Tuning a minibinder against a Thermococci phosphoesterase

The target is a phosphoesterase from Thermococci.

Target sequence: MKIIAITDIHGRANKVKEILEHLKGEEFDLILIAGDITHFGGKEAAYNILKEFISFEKPFYAVMGNCDGRDTLELLEELNVNLHGKRIEFNGVGITGIGGSNITPFSTIWELSENEIWEILVENYQDGDIVLSHAPPRNTKVDKTFVGTHAGSKSLRKFIEEKHPPLVICGHIHEAMGIDEIGRTLIVNPGPLSRGHYAIIDFDENEKRVKDITLERF

Starting binder sequence: MSRADELIIELMRRVLSRARRVRDREIKRILYEVYEKLEEFLRSGLPFEVANEIRIVGQVVSEEAEEESHRRFFQEIAEALMEIFAAI

Predicted starting complex, target first:
Amino acid sequence: MKIIAITDIHGRANKVKEILEHLKGEEFDLILIAGDITHFGGKEAAYNILKEFISFEKPFYAVMGNCDGRDTLELLEELNVNLHGKRIEFNGVGITGIGGSNITPFSTIWELSENEIWEILVENYQDGDIVLSHAPPRNTKVDKTFVGTHAGSKSLRKFIEEKHPPLVICGHIHEAMGIDEIGRTLIVNPGPLSRGHYAIIDFDENEKRVKDITLERF
Amino acid sequence: MSRADELIIELMRRVLSRARRVRDREIKRILYEVYEKLEEFLRSGLPFEVANEIRIVGQVVSEEAEEESHRRFFQEIAEALMEIFAAI
């Protein structure tokens, strides 16, 4: 199965149009969006982004990020593409989603506590699932800020150490794009789509493991 | 000069003034890096993404710094970036 992983769109509708034009005619199965679809936008802003994916006619799923409001989550649910707090199967592969937010300041501040993150993951995860998470795991290459501090989730890190998902797709920390690993778990932050970054992931549906990850920029 | 540019320059002055007075070497280093990032933001005209990177740093340090005065100042940085966002 070939997955296009994107994150941190921040309302850049022109960048969405550009990547979809770039992907036109390419062979892949699924798009996964690791949050920050809007930049503190409401439902109309979220729809202006999501309508492009709907029109592209490839399956896609998303979690909300810290720059998304409750209206974004509602729209994802109306479109039946939300993975926050849910698990789906696609081509026999489970995908567990956790959005959430170290949100910040100009909308209603609501964060998932580390305990809430743990509970959502444990409730939904099944062995071999891909994890789609807006927040990265703590103390990795993918949660390090430009001053060297680590901004990721401790509960997500602990979950990875205990459950060993084959793949975690994350975002949130734009300057921390890359690939890391915890044990046998591969963790990818594709980098922000707002700057033209995405990842191509080749995932083995039968063995439930990553065959290849390529970081791209258009 | 835009309202946002004026707010960025004001924040840069506050950050530099604090960096000069702070004795904690790690906090001082972080404040100088924030200052340089704000200068990049001002020169390049790069929008929300650069400001959001600075704001995330402000929140993390405001939650983790041992001294209350440092936590409070980094919270002020995060809050000031909210005002800058509103002015863009």

Every structure and binding outcome here comes from computed models of the complex, not from measurement.

If we swap in I56M, does the binder hold onto the target any differently? Prediction: yes, it loses hold. I56, on the binder's helix 3, rests against the target's I173. With methionine there, the binder has no reliable modelled placement, which suggests that this spot suits compact, branched isoleucine better than a longer, flexible chain.

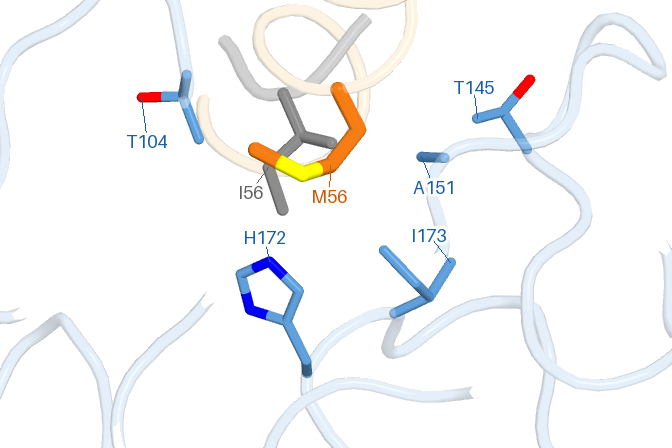
I56M, with the old side chain in gray, the new one in orange, and the target's T104, T145, A151, H172 and I173 in blue. Here and below, any dashes link polar atoms that lie close in one sampled model; a bond that most other predictions lack is treated as absent in the text.

How is binding affected by E68P? Prediction: it isn't, really. Neither glutamate nor proline at this helix 4 position keeps a lasting contact with the target. Proline often disrupts helices, but here it appears tolerated. Without a gain, the mutation is not kept.

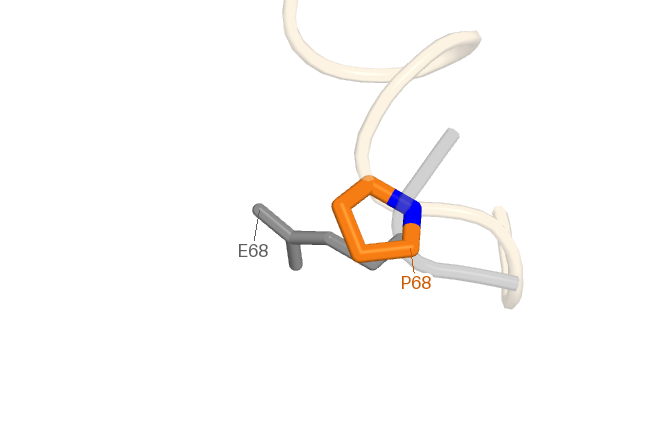
E68P, with no target residue near enough to be drawn.

Which direction does affinity move with F48T? Prediction: it stays about where it is. On helix 3, both phenylalanine and the smaller threonine lie against the target's H39, so that contact does not seem to need an aromatic ring. F48 stays.

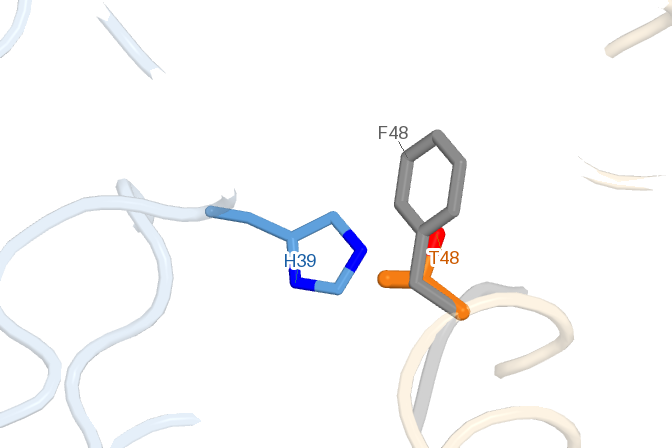
F48T beside the target's H39.

Is the Q59T version a better binder than the best design so far? Prediction: no, they are on par. Q59, on helix 3, only grazes the target's I103, whereas threonine settles against I103 and P105. The added packing brings no clear benefit, and Q59 remains.

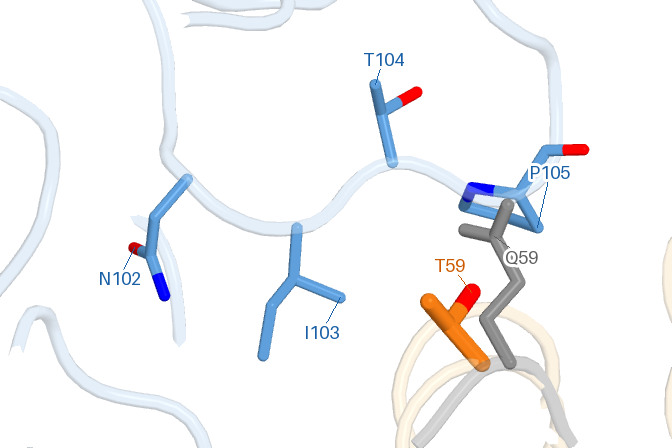
Q59T with the target's N102, I103, T104 and P105.

Should we expect V57M to boost binding? Prediction: no, expect a steep decline. V57, on helix 3, nestles against the target loop formed by T145, F146 and V147. The methionine design finds no convincing bound arrangement, perhaps because the longer side chain does not fit there.

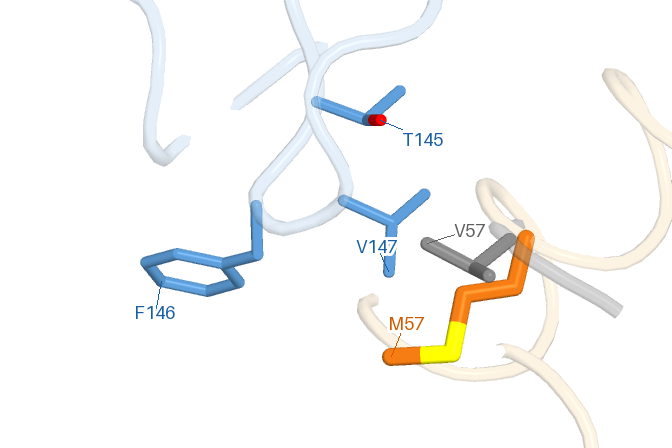
V57M with the target's T145, F146 and V147.

Is R55K expected to enhance or reduce affinity? Prediction: neither. Lysine keeps this helix 3 position against the target's P105 and also reaches F106. Elsewhere, the binder's E49 and E53 lose their salt bridges to the target's R12 and R195, respectively. The changes may offset each other, and R55 is retained.

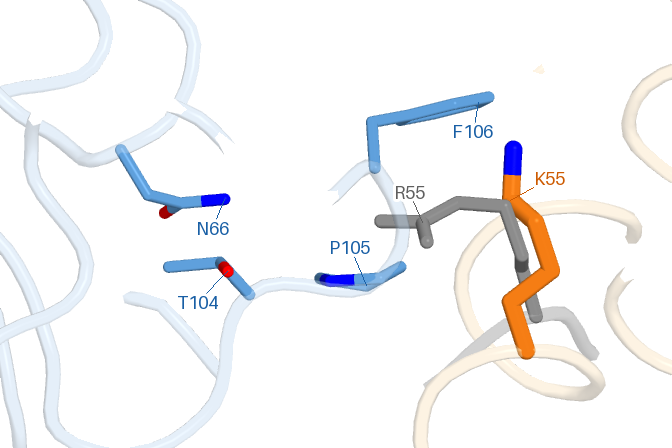
R55K with the target's N66, T104, P105 and F106.

If we swap in V60I, does the binder's hold change? Prediction: not really, it is much as before. Either side chain on helix 3 meets the target's T149 and A151. There seems to be room for an extra carbon but no reward for it, so V60 stays.

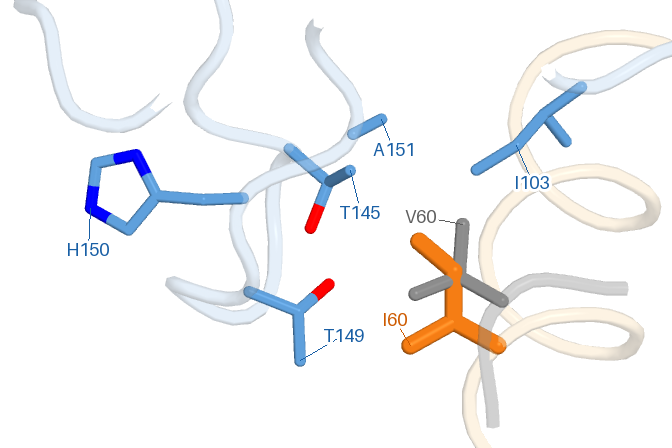
V60I with the target's I103, T145, T149, H150 and A151.

How does binding respond to E64D? Prediction: it hardly changes. E64, on helix 3, just brushes the target's R138 and H150, and the shorter aspartate makes no consistent contact. So faint an interaction probably matters little in this design, and the mutation is set aside.

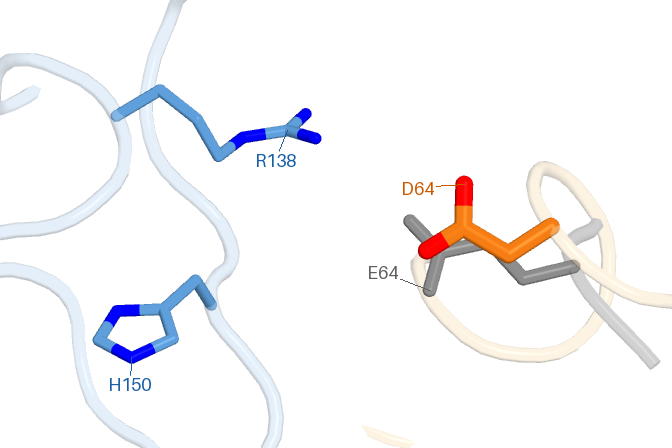
E64D with the target's R138 and H150.

Which way does affinity move with E63Q? Prediction: sharply upward. E63, on helix 3, has no stable partner on the target. Glutamine packs against the target's T104 and hydrogen bonds to both its backbone and its side chain. The amide removes a negative charge and can donate hydrogen bonds, which a carboxylate cannot, and either feature may explain the gain. E63Q is carried forward into the best design so far.

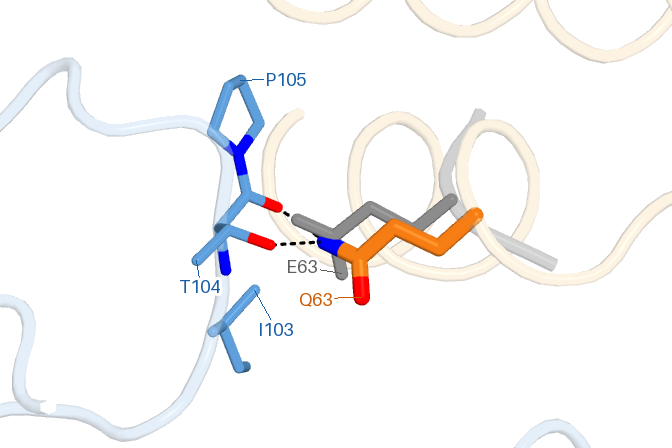
E63Q with the target's I103, T104 and P105.

Does adding V57F make a better binder than the best design so far? Prediction: no, a much poorer one. Valine's fit against the target's T145, F146 and V147 gives way to a complex that cannot be modelled with confidence. Methionine and phenylalanine are both hydrophobic and both larger than valine, so limited space is the likely shared problem. V57 stays.

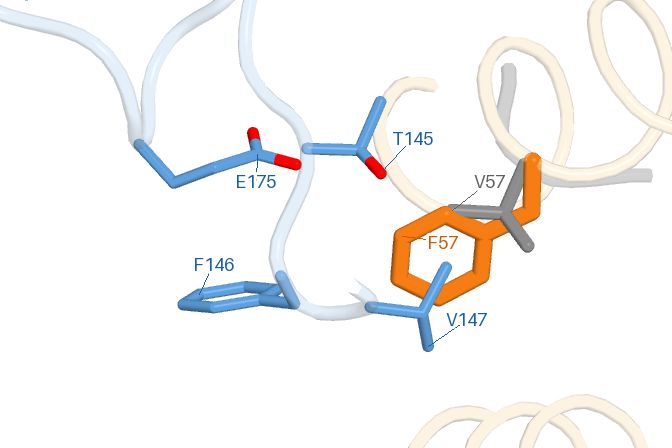
V57F with the target's T145, F146, V147 and E175.

Should we expect a boost from I54F? Prediction: no, expect a large decline. I54, on helix 3, leans on the target's F146. Aromatic rings can stack favorably, but this design has no dependable placement on the target. The ring may be too bulky for the space that isoleucine fills, and the mutation is dropped.

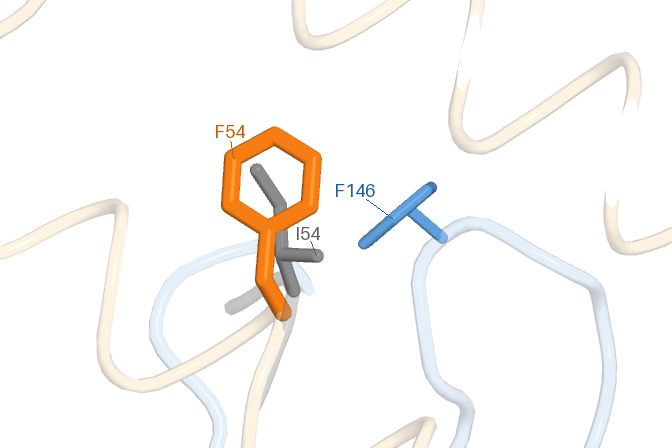
I54F beside the target's F146.

Is N52E expected to be affinity-enhancing or affinity-reducing? Prediction: strongly enhancing. N52, on helix 3, only skims the target's C67, H172 and H174. Glutamate hydrogen bonds to the target's N66 and packs against C67 and H174, so its longer reach seems to outweigh the cost of approaching the target's negatively charged D36.

The interface also shifts elsewhere. The binder's E49 now touches the target's H10, and the binder's E53 gains a hydrogen bond to the target's H174 while no longer packing against E175. The binder's Q63 gives up its packing and side-chain hydrogen bond with the target's T104. The best design so far becomes N52E+E63Q.

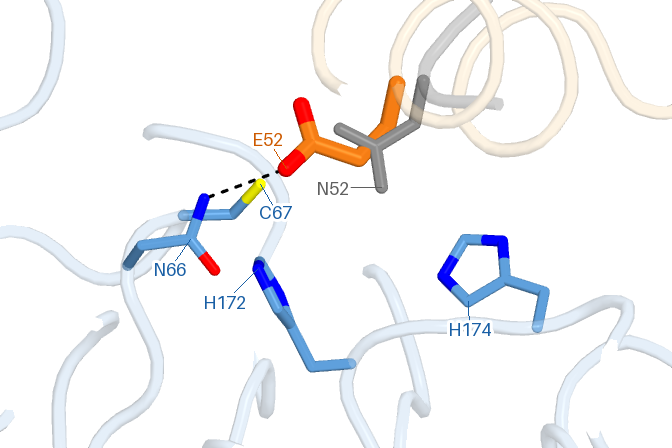
N52E with the target's N66, C67, H172 and H174.

If we swap in V60F, does the binder hold on any differently? Prediction: yes, its hold is far weaker. Phenylalanine keeps valine's contacts with the target's T149 and A151 and adds H150, but the binder's E64 loses a salt bridge that it has by now formed with the target's R138. Since isoleucine is tolerated here, the ring may exceed the available room and displace its neighbors. V60 is kept.

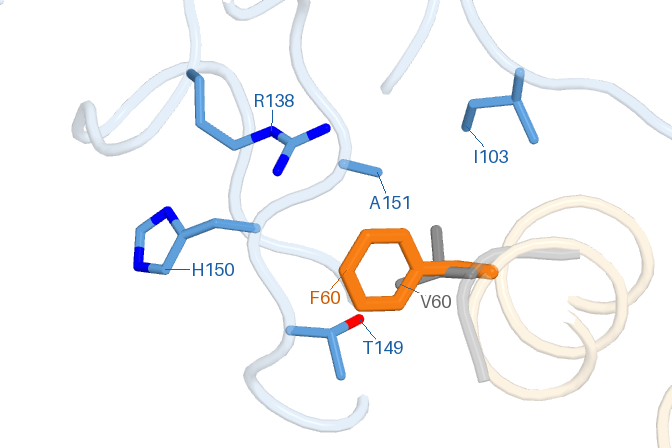
V60F with the target's I103, R138, T149, H150 and A151.

How is binding affected by F85M? Prediction: positively. F85, on helix 4, contacts the target's H39 and F40. Methionine keeps only F40, while the binder's loop residue L46 comes to rest on the target's R12. A flexible side chain may let the binder seat itself better, though the contacts alone do not settle the reason. F85M joins N52E+E63Q.

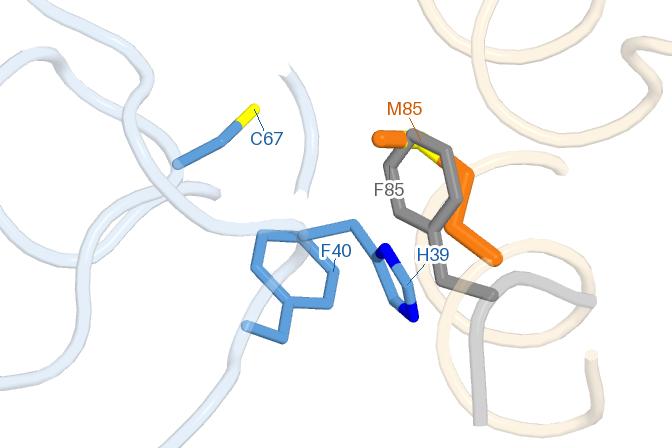
F85M with the target's H39, F40 and C67.

Which direction does affinity take with K37L? Prediction: steeply downward. At this helix 2 position, lysine and leucine both lie against the target's F146. Elsewhere, the binder's L46 loses contact with the target's R12 and R195, while the binder's E49 gains a backbone hydrogen bond to the target's H174 and the binder's E53 packs against the target's like-charged E175 again. The local contact does not explain the drop, which may reflect a wider shift in seating. K37 stays.

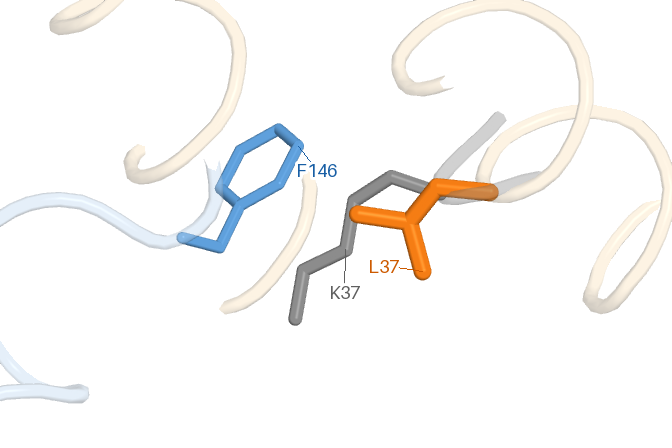
K37L beside the target's F146.

The best design overall is N52E+E63Q+F85M. It is predicted to bind far better than the starting design, and its interface is modelled with confidence.

Final binder sequence: MSRADELIIELMRRVLSRARRVRDREIKRILYEVYEKLEEFLRSGLPFEVAEEIRIVGQVVSQEAEEESHRRFFQEIAEALMEIMAAI

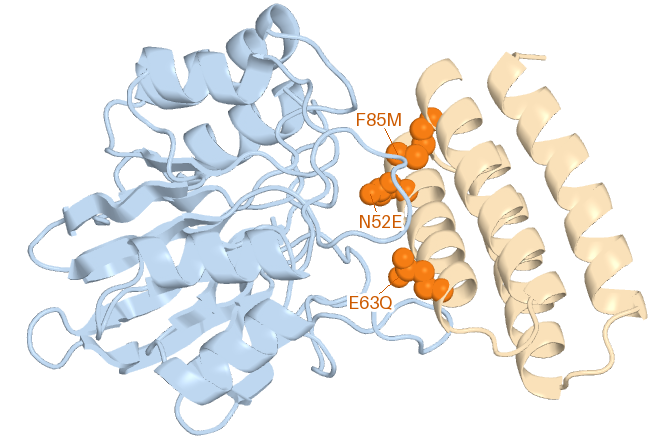
The whole final complex, with the target in pale blue, the binder in pale orange, and the side chains of N52E+E63Q+F85M as orange spheres.

The predictions favor a binder that lays helix 3 across the target's loops, with compact, branched hydrophobic side chains at the center. The binder's I54 meets the target's F146, I56 meets H172 and I173, V57 meets T145 through V147, and V60 meets T149 and A151. Helix 2 flanks the target's F146 and V147, with lysine preferred over leucine at binder position 37. On helix 4, M82 and M85 cover the target's F40, with methionine preferred over phenylalanine at 85.

Around that center, the models favor polar side chains long enough to reach a partner, above all glutamate at binder position 52, by the target's N66 and H174, and neutral glutamine at 63, which ends up against the target's P105. The binder's E49, E53 and E64 form salt bridges with the target's R12, R195 and R138, respectively. The mutations to avoid are phenylalanine at binder positions 54, 57 or 60, methionine at 56 or 57, and leucine at 37. On this target, extra hydrophobic bulk at the center is predicted to gain nothing and often to cost a great deal.